# Editing a minibinder against a bacterial biotin-requiring enzyme

The target is a biotin-requiring enzyme from bacteria, possibly a single domain of it.

Target sequence: MIKLYKIKIGDKVYEVELEAVSEKEGKIEAAKPETIKEEKPEKPEDKITEQKVGNIKVEAPMQGLVVGVNVSPGQKVKAGETLIVLEAMKMENPIAAPVDATVEGIHISKGDTVETGALLISLS

Starting binder sequence: GRREAEEFWGWAQYFARMGMPEMLEKMLDKVMEWYEEEREEEYLVVYARVRRLLERLRARLAQ

Here is the predicted structure of the unmutated complex.
Amino acid sequence: MIKLYKIKIGDKVYEVELEAVSEKEGKIEAAKPETIKEEKPEKPEDKITEQKVGNIKVEAPMQGLVVGVNVSPGQKVKAGETLIVLEAMKMENPIAAPVDATVEGIHISKGDTVETGALLISLS
Amino acid sequence: GRREAEEFWGWAQYFARMGMPEMLEKMLDKVMEWYEEEREEEYLVVYARVRRLLERLRARLAQ
């Protein structure tokens, strides 16, 4: 299905044709990435002997350069509070706490380059 | 180019998930600056996608 959208930006209007590209059918290859591997089964192994209750990991959502670390170990933070700032795409991209928590550990430093999924901060 | 547009979209999804509409607003301005400079249609496509994402986020937050 093709839809035409008018996009007004300031005083200018653009017309953009949007198509649901998720149905781009060159092939019937199942576009089944291994997402079911993360079907979040109950962790078959739970080594809770040394893990702390409520250990929350804040990971990089995308590749970037750490340009700021806004918190310190032991600091209490609220959901939505900026923990670090990553630079990507010529933008400063704040990484926020997902919940109210206390900073347990900081695993990166200003100047570090991180990849998607890199552990940045542990919260508890 | 296409790679930049895909990264842009990834960050937009992150900000929407985290409930940060002000970041989506900044991203709309930024990608439009890129389009005005380079005139690549991929930037208009991602602009439209992010704008819809922002509208959905605002509706969710208004609940």

All structures here are computed, and every effect comes from comparing predicted interfaces, with nothing measured.

## Trial 1

Q: What does E55R do in helix 3 of the starting binder?

A: The ranking is essentially unchanged. The edit reverses a charge, but neither glutamate nor arginine keeps a steady contact with the target here. The starting design remains the parent.

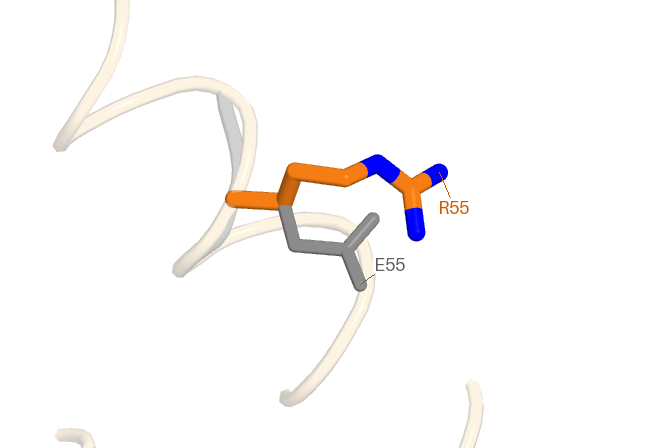
E55R, with no target residue near enough to draw; close-ups show the old side chain in gray, the new in orange and target residues in blue. Dashes in these pictures mark polar contacts in a single prediction; the discussion ignores those that don't recur across predictions.

## Trial 2

Q: What happens with E38D, in helix 2?

A: The design ranks higher and becomes the parent. The side chain gets shorter and keeps its negative charge. Neither version has a lasting hold on the target, so the contacts do not explain the gain.

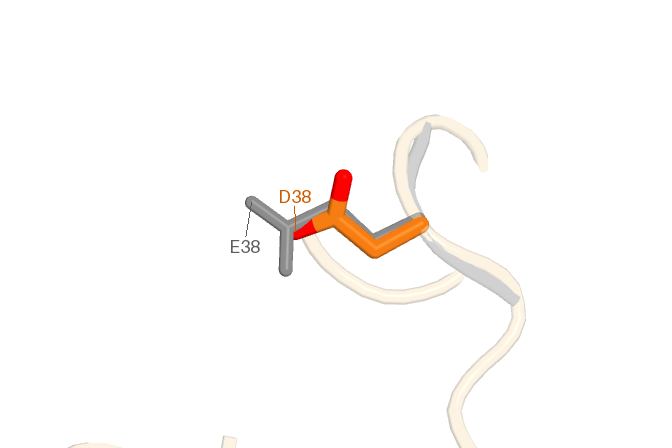
E38D, with no target residue within drawing range.

## Trial 3

Q: How does R2Y/E7K, in helix 1, compare with the parent?

A: Predicted affinity is lower, and the pair is dropped. The binder's Glu7 lies against the target's Met62 and Met89 and hydrogen-bonds to its Gln63. Lysine still reaches both methionines but loses the hydrogen bond, plausibly because it cannot accept one. Position 2 makes no steady contact either way, though its edit may contribute.

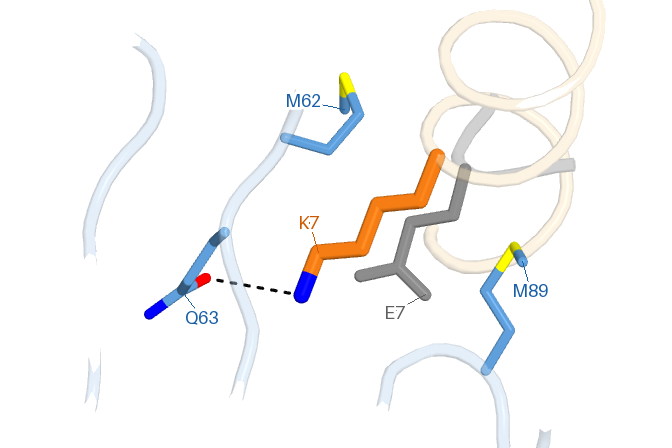
E7K beside the target's Met62, Gln63 and Met89.

## Trial 4

Q: What about R2W/E7R at the same positions?

A: This pair is predicted to diminish binding, so the parent stays. Arg7 keeps the contacts with the target's Met62 and Met89 but lacks the bond to Gln63, and Trp2 finds no steady partner. The pose shifts, and the binder's Phe8 meets the target's Met91. Position 7 may suit an acid better than a base, but both trials also replace Arg2.

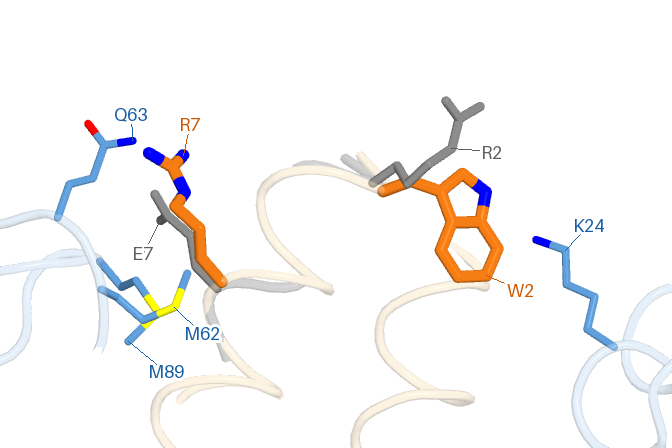
E7R and R2W, with the target's Lys24, Met62, Gln63 and Met89.

## Trial 5

Q: How does L24A/W34Y, in helix 2, fare?

A: It ranks far lower and is discarded. In the parent, Trp34 rests on the target's Met89 and Lys90, while Leu24 has no steady target contact. The variant cannot be placed on the target with confidence, so its contacts are unknown. Alanine might loosen the binder's own packing, or tyrosine's hydroxyl might suit the site poorly.

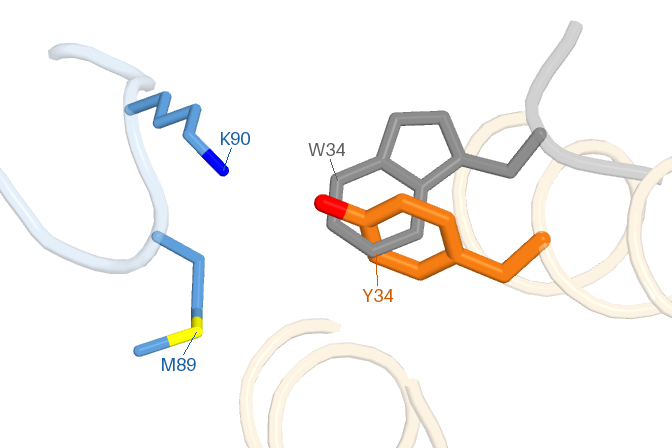
W34Y with the target's Met89 and Lys90.

## Trial 6

Q: What is the effect of Y14I, in helix 1?

A: Predicted affinity is much lower, and the parent is retained. The binder's Tyr14 lies against the target's Pro61 and Ile95 and hydrogen-bonds to the backbone of Ala96. With isoleucine, no reliable pose emerges. This lone edit removes both the ring and the hydroxyl, suggesting that a hydrophobic side chain is not enough here.

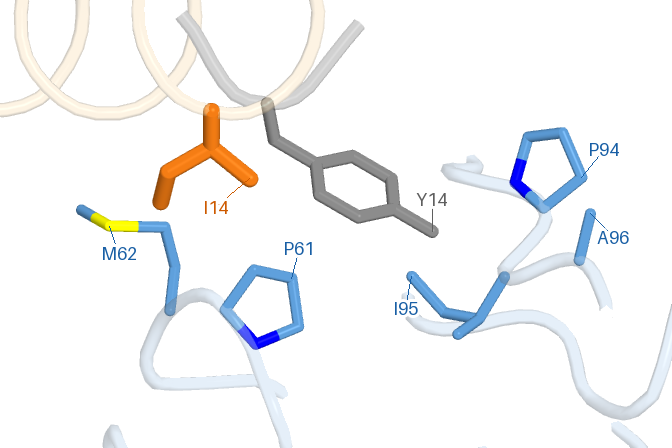
Y14I among the target's Pro61, Met62, Pro94, Ile95 and Ala96.

## Trial 7

Q: What comes of R3E/W34F, in helices 1 and 2?

A: The pair is predicted to boost binding, and both edits are carried forward. Arg3 only grazes the target's Gln63, and Glu3 makes no steady contact. Phe34 covers the target's Met89 and Lys90 as tryptophan did, so a smaller nonpolar ring appears sufficient for their hydrocarbon portions. The binder's Lys30 also gains contact with the target's Lys90, and its Val45 with the target's Leu18. Neither edit can be credited alone.

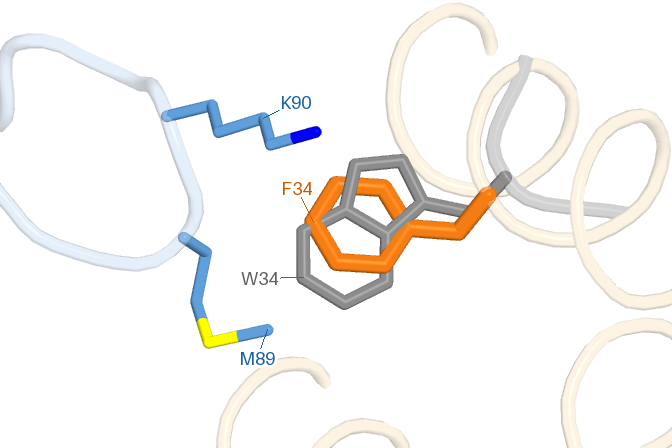
W34F next to the target's Met89 and Lys90.

## Trial 8

Q: Where does M27L/E55R, in helices 2 and 3, rank?

A: It ranks higher and is the new parent. Leu27 sits against the target's Met91, as Met27 did, while position 55 still has no steady partner. The binder's Val45 loses the target's Leu18. E55R alone made little difference in trial 1, so M27L is the likelier cause, although the parent has since changed. Leucine is less flexible than methionine and may offer Met91 a firmer surface.

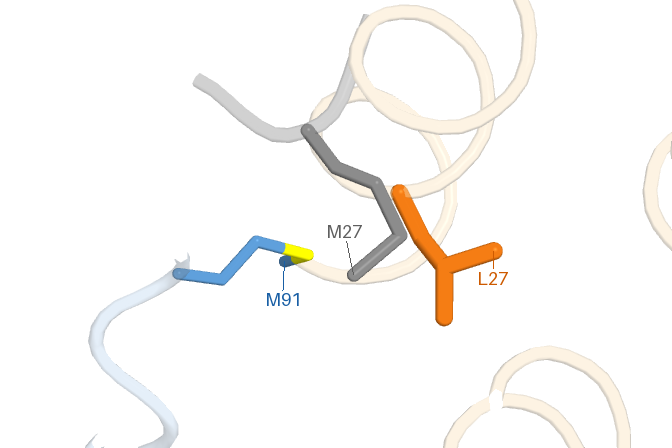
M27L beside the target's Met91.

## Trial 9

Q: What does L27F/R51I, in helices 2 and 3, do?

A: Predicted affinity is far lower, and neither edit is kept. Phe27 still touches the target's Met91, and Ile51 reaches the target's Ile7, where the parent's Arg51 had no steady contact. However, the pose shifts and the binder's Lys30 loses the target's Lys90. The ring may be too bulky, but R51I could also be responsible.

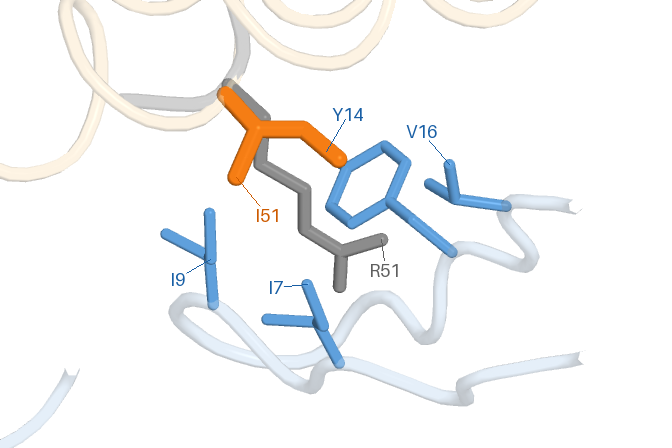
R51I with the target's Ile7, Ile9, Tyr14 and Val16.

## Trial 10

Q: How does the binder respond to W11S/M23I, in helices 1 and 2?

A: It ranks much lower, leaving the parent in place. Trp11 spreads across the target's Pro61, Met62, Leu86, Ala88, Asn93 and Ile95, whereas serine touches only Met62. Nearby, the binder's Glu4 loses Met89, its Glu7 moves from Met62 to Gln63, and its Phe15 picks up Met62. Ile23 preserves the contact of Met23 with the target's Pro94. Uncovering the broad, mostly nonpolar patch beneath tryptophan is therefore the likelier cause.

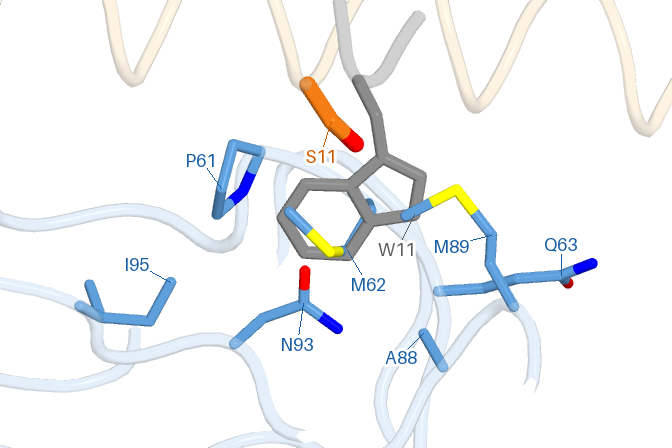
W11S with the target's Pro61, Met62, Gln63, Ala88, Met89, Asn93 and Ile95.

## Trial 11

Q: What follows from M18W/R39W, in helix 1 and a loop?

A: The edits are predicted to diminish binding and are set aside. The binder's Met18 touches the target's Ala96 and Pro98, but Trp18 keeps only Pro98. A flexible chain may follow this surface better than a rigid ring. Position 39 has no steady target contact before or after, though an indirect effect remains possible.

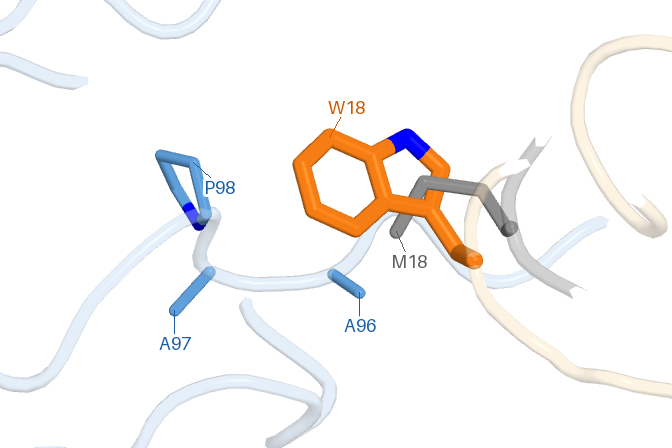
M18W near the target's Ala96, Ala97 and Pro98.

## Trial 12

Q: How does Y14H/R56Q, in helices 1 and 3, turn out?

A: The design ranks far lower, so the parent stands. His14 touches the target's Pro61 but loses tyrosine's contact with Ile95 and its hydrogen bond to the Ala96 backbone. The binder's Lys30 also parts from the target's Lys90. Position 56 makes no steady contact in either form, which points toward histidine, a ring that is probably too short to replace tyrosine.

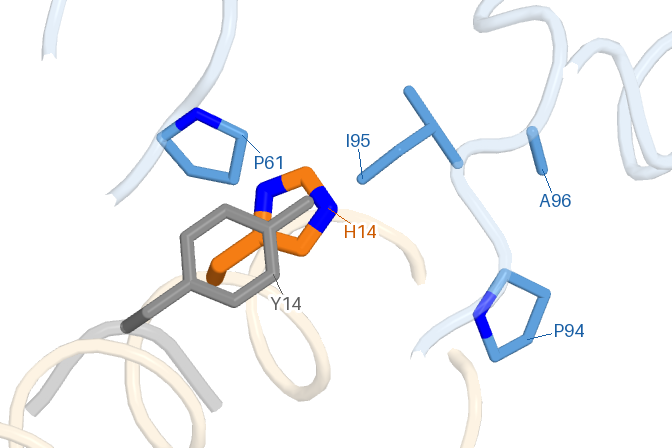
Y14H with the target's Pro61, Pro94, Ile95 and Ala96.

## Trial 13

Q: What does Y14I/E36W, in helices 1 and 2, do to this parent?

A: Predicted affinity is much lower, and the pair is rejected. Ile14 touches the target's Pro61 and Met62, giving up Ile95 and the bond to Ala96. Trp36 merely brushes the target's Tyr14, where Glu36 had no steady contact. The binder's Trp11 gains Met89 and its Met18 trades Pro98 for Ile95, while its Glu4 loses Met89 and its Tyr35 loses the target's Tyr14. Given trial 6, Y14I could well account for the drop.

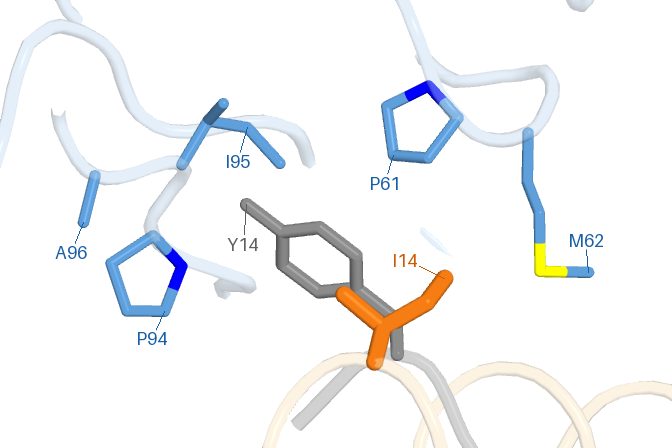
Y14I with the target's Pro61, Met62, Pro94, Ile95 and Ala96.

## Trial 14

Q: What is the result of M20Y, in the loop after helix 1?

A: This edit is predicted to diminish binding sharply and is not kept. The binder's Met20 rests on the target's Pro94. Tyr20 instead touches the target's Ala96 and hydrogen-bonds to the backbone of Gly80. The new bond apparently cannot make up for leaving the nonpolar proline ring, or for fitting a bulkier residue into the loop.

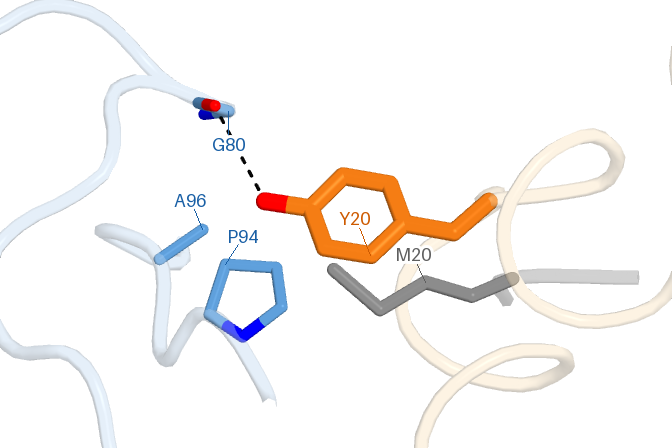
M20Y with the target's Gly80, Pro94 and Ala96.

## Trial 15

Q: How does L27F/E36K, in helix 2, compare?

A: It ranks far lower, and the parent is unchanged. Phe27 adds the target's Met89 to leucine's contact with Met91, and the binder's Trp11 also gains Met89. Meanwhile, the binder's Glu4 loses Met89 and its Lys30 loses Lys90. Position 36 has no steady partner with either charge. L27F is never tested alone, but the similar result in trial 9 suggests that its ring crowds this site.

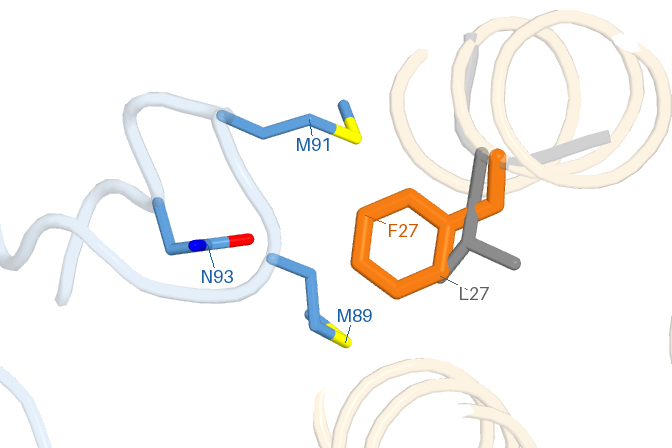
L27F beside the target's Met89, Met91 and Asn93.

## Trial 16

Q: What happens with F34G/R55W, in helices 2 and 3?

A: Predicted affinity is far lower, and both edits are dropped. Glycine gives up the contacts of Phe34 with the target's Met89 and Lys90, and the binder's Lys30 loses Lys90 too. Position 55 again makes no steady contact. F34G is the likelier cause, since it removes the ring and may also destabilize the helix.

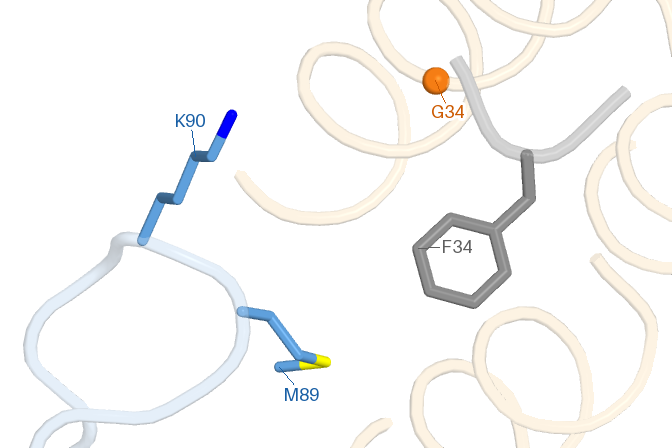
F34G with the target's Met89 and Lys90.

## The best design and what the target wants

The best design comes from trial 8 and carries R3E/M27L/W34F/E38D/E55R. It ranks far higher than the start, and its interface is predicted with confidence.

Final binder sequence: GREEAEEFWGWAQYFARMGMPEMLEKLLDKVMEFYEEDREEEYLVVYARVRRLLRRLRARLAQ

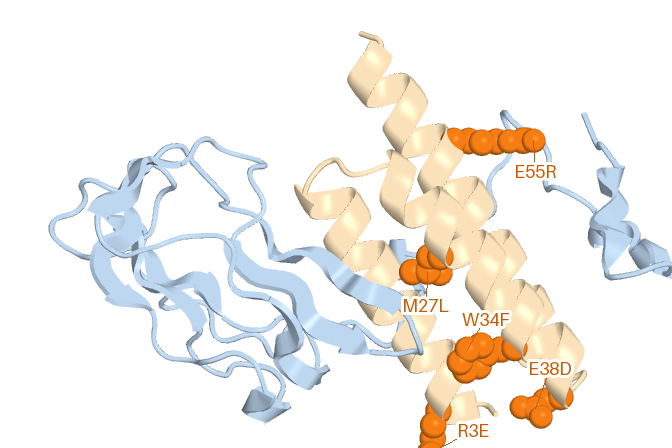
The final complex, with the target in pale blue, the binder in pale orange and side chains that differ from the start as orange spheres.

The predictions favor a largely nonpolar face built from helices 1 and 2. On helix 1, they favor the broad ring of Trp11 over the patch around the target's Pro61, Met62 and Ile95. Beside it, the binder's Tyr14 supplies both a ring and a hydrogen bond to the target's Ala96 backbone. Flexible methionines suit binder positions 18 and 20, against the target's Ala96, Pro98 and Pro94. The binder's Phe15 and Met23 also cover Pro94.

Around the target's Met89, Lys90 and Met91, the predictions favor a medium aliphatic side chain at binder position 27, preferably leucine, and a nonpolar ring such as phenylalanine at 34. The binder's Glu4, Glu7, Phe8 and Lys30 complete this region, with tentative support for an acid at 7.

The predictions argue against shrinking binder positions 11 and 14, stripping the ring from 34, and putting aromatics at 18, 20 or 27, although much of this evidence comes from paired edits. An added contact or hydrogen bond is no guarantee of a higher rank when it displaces existing packing.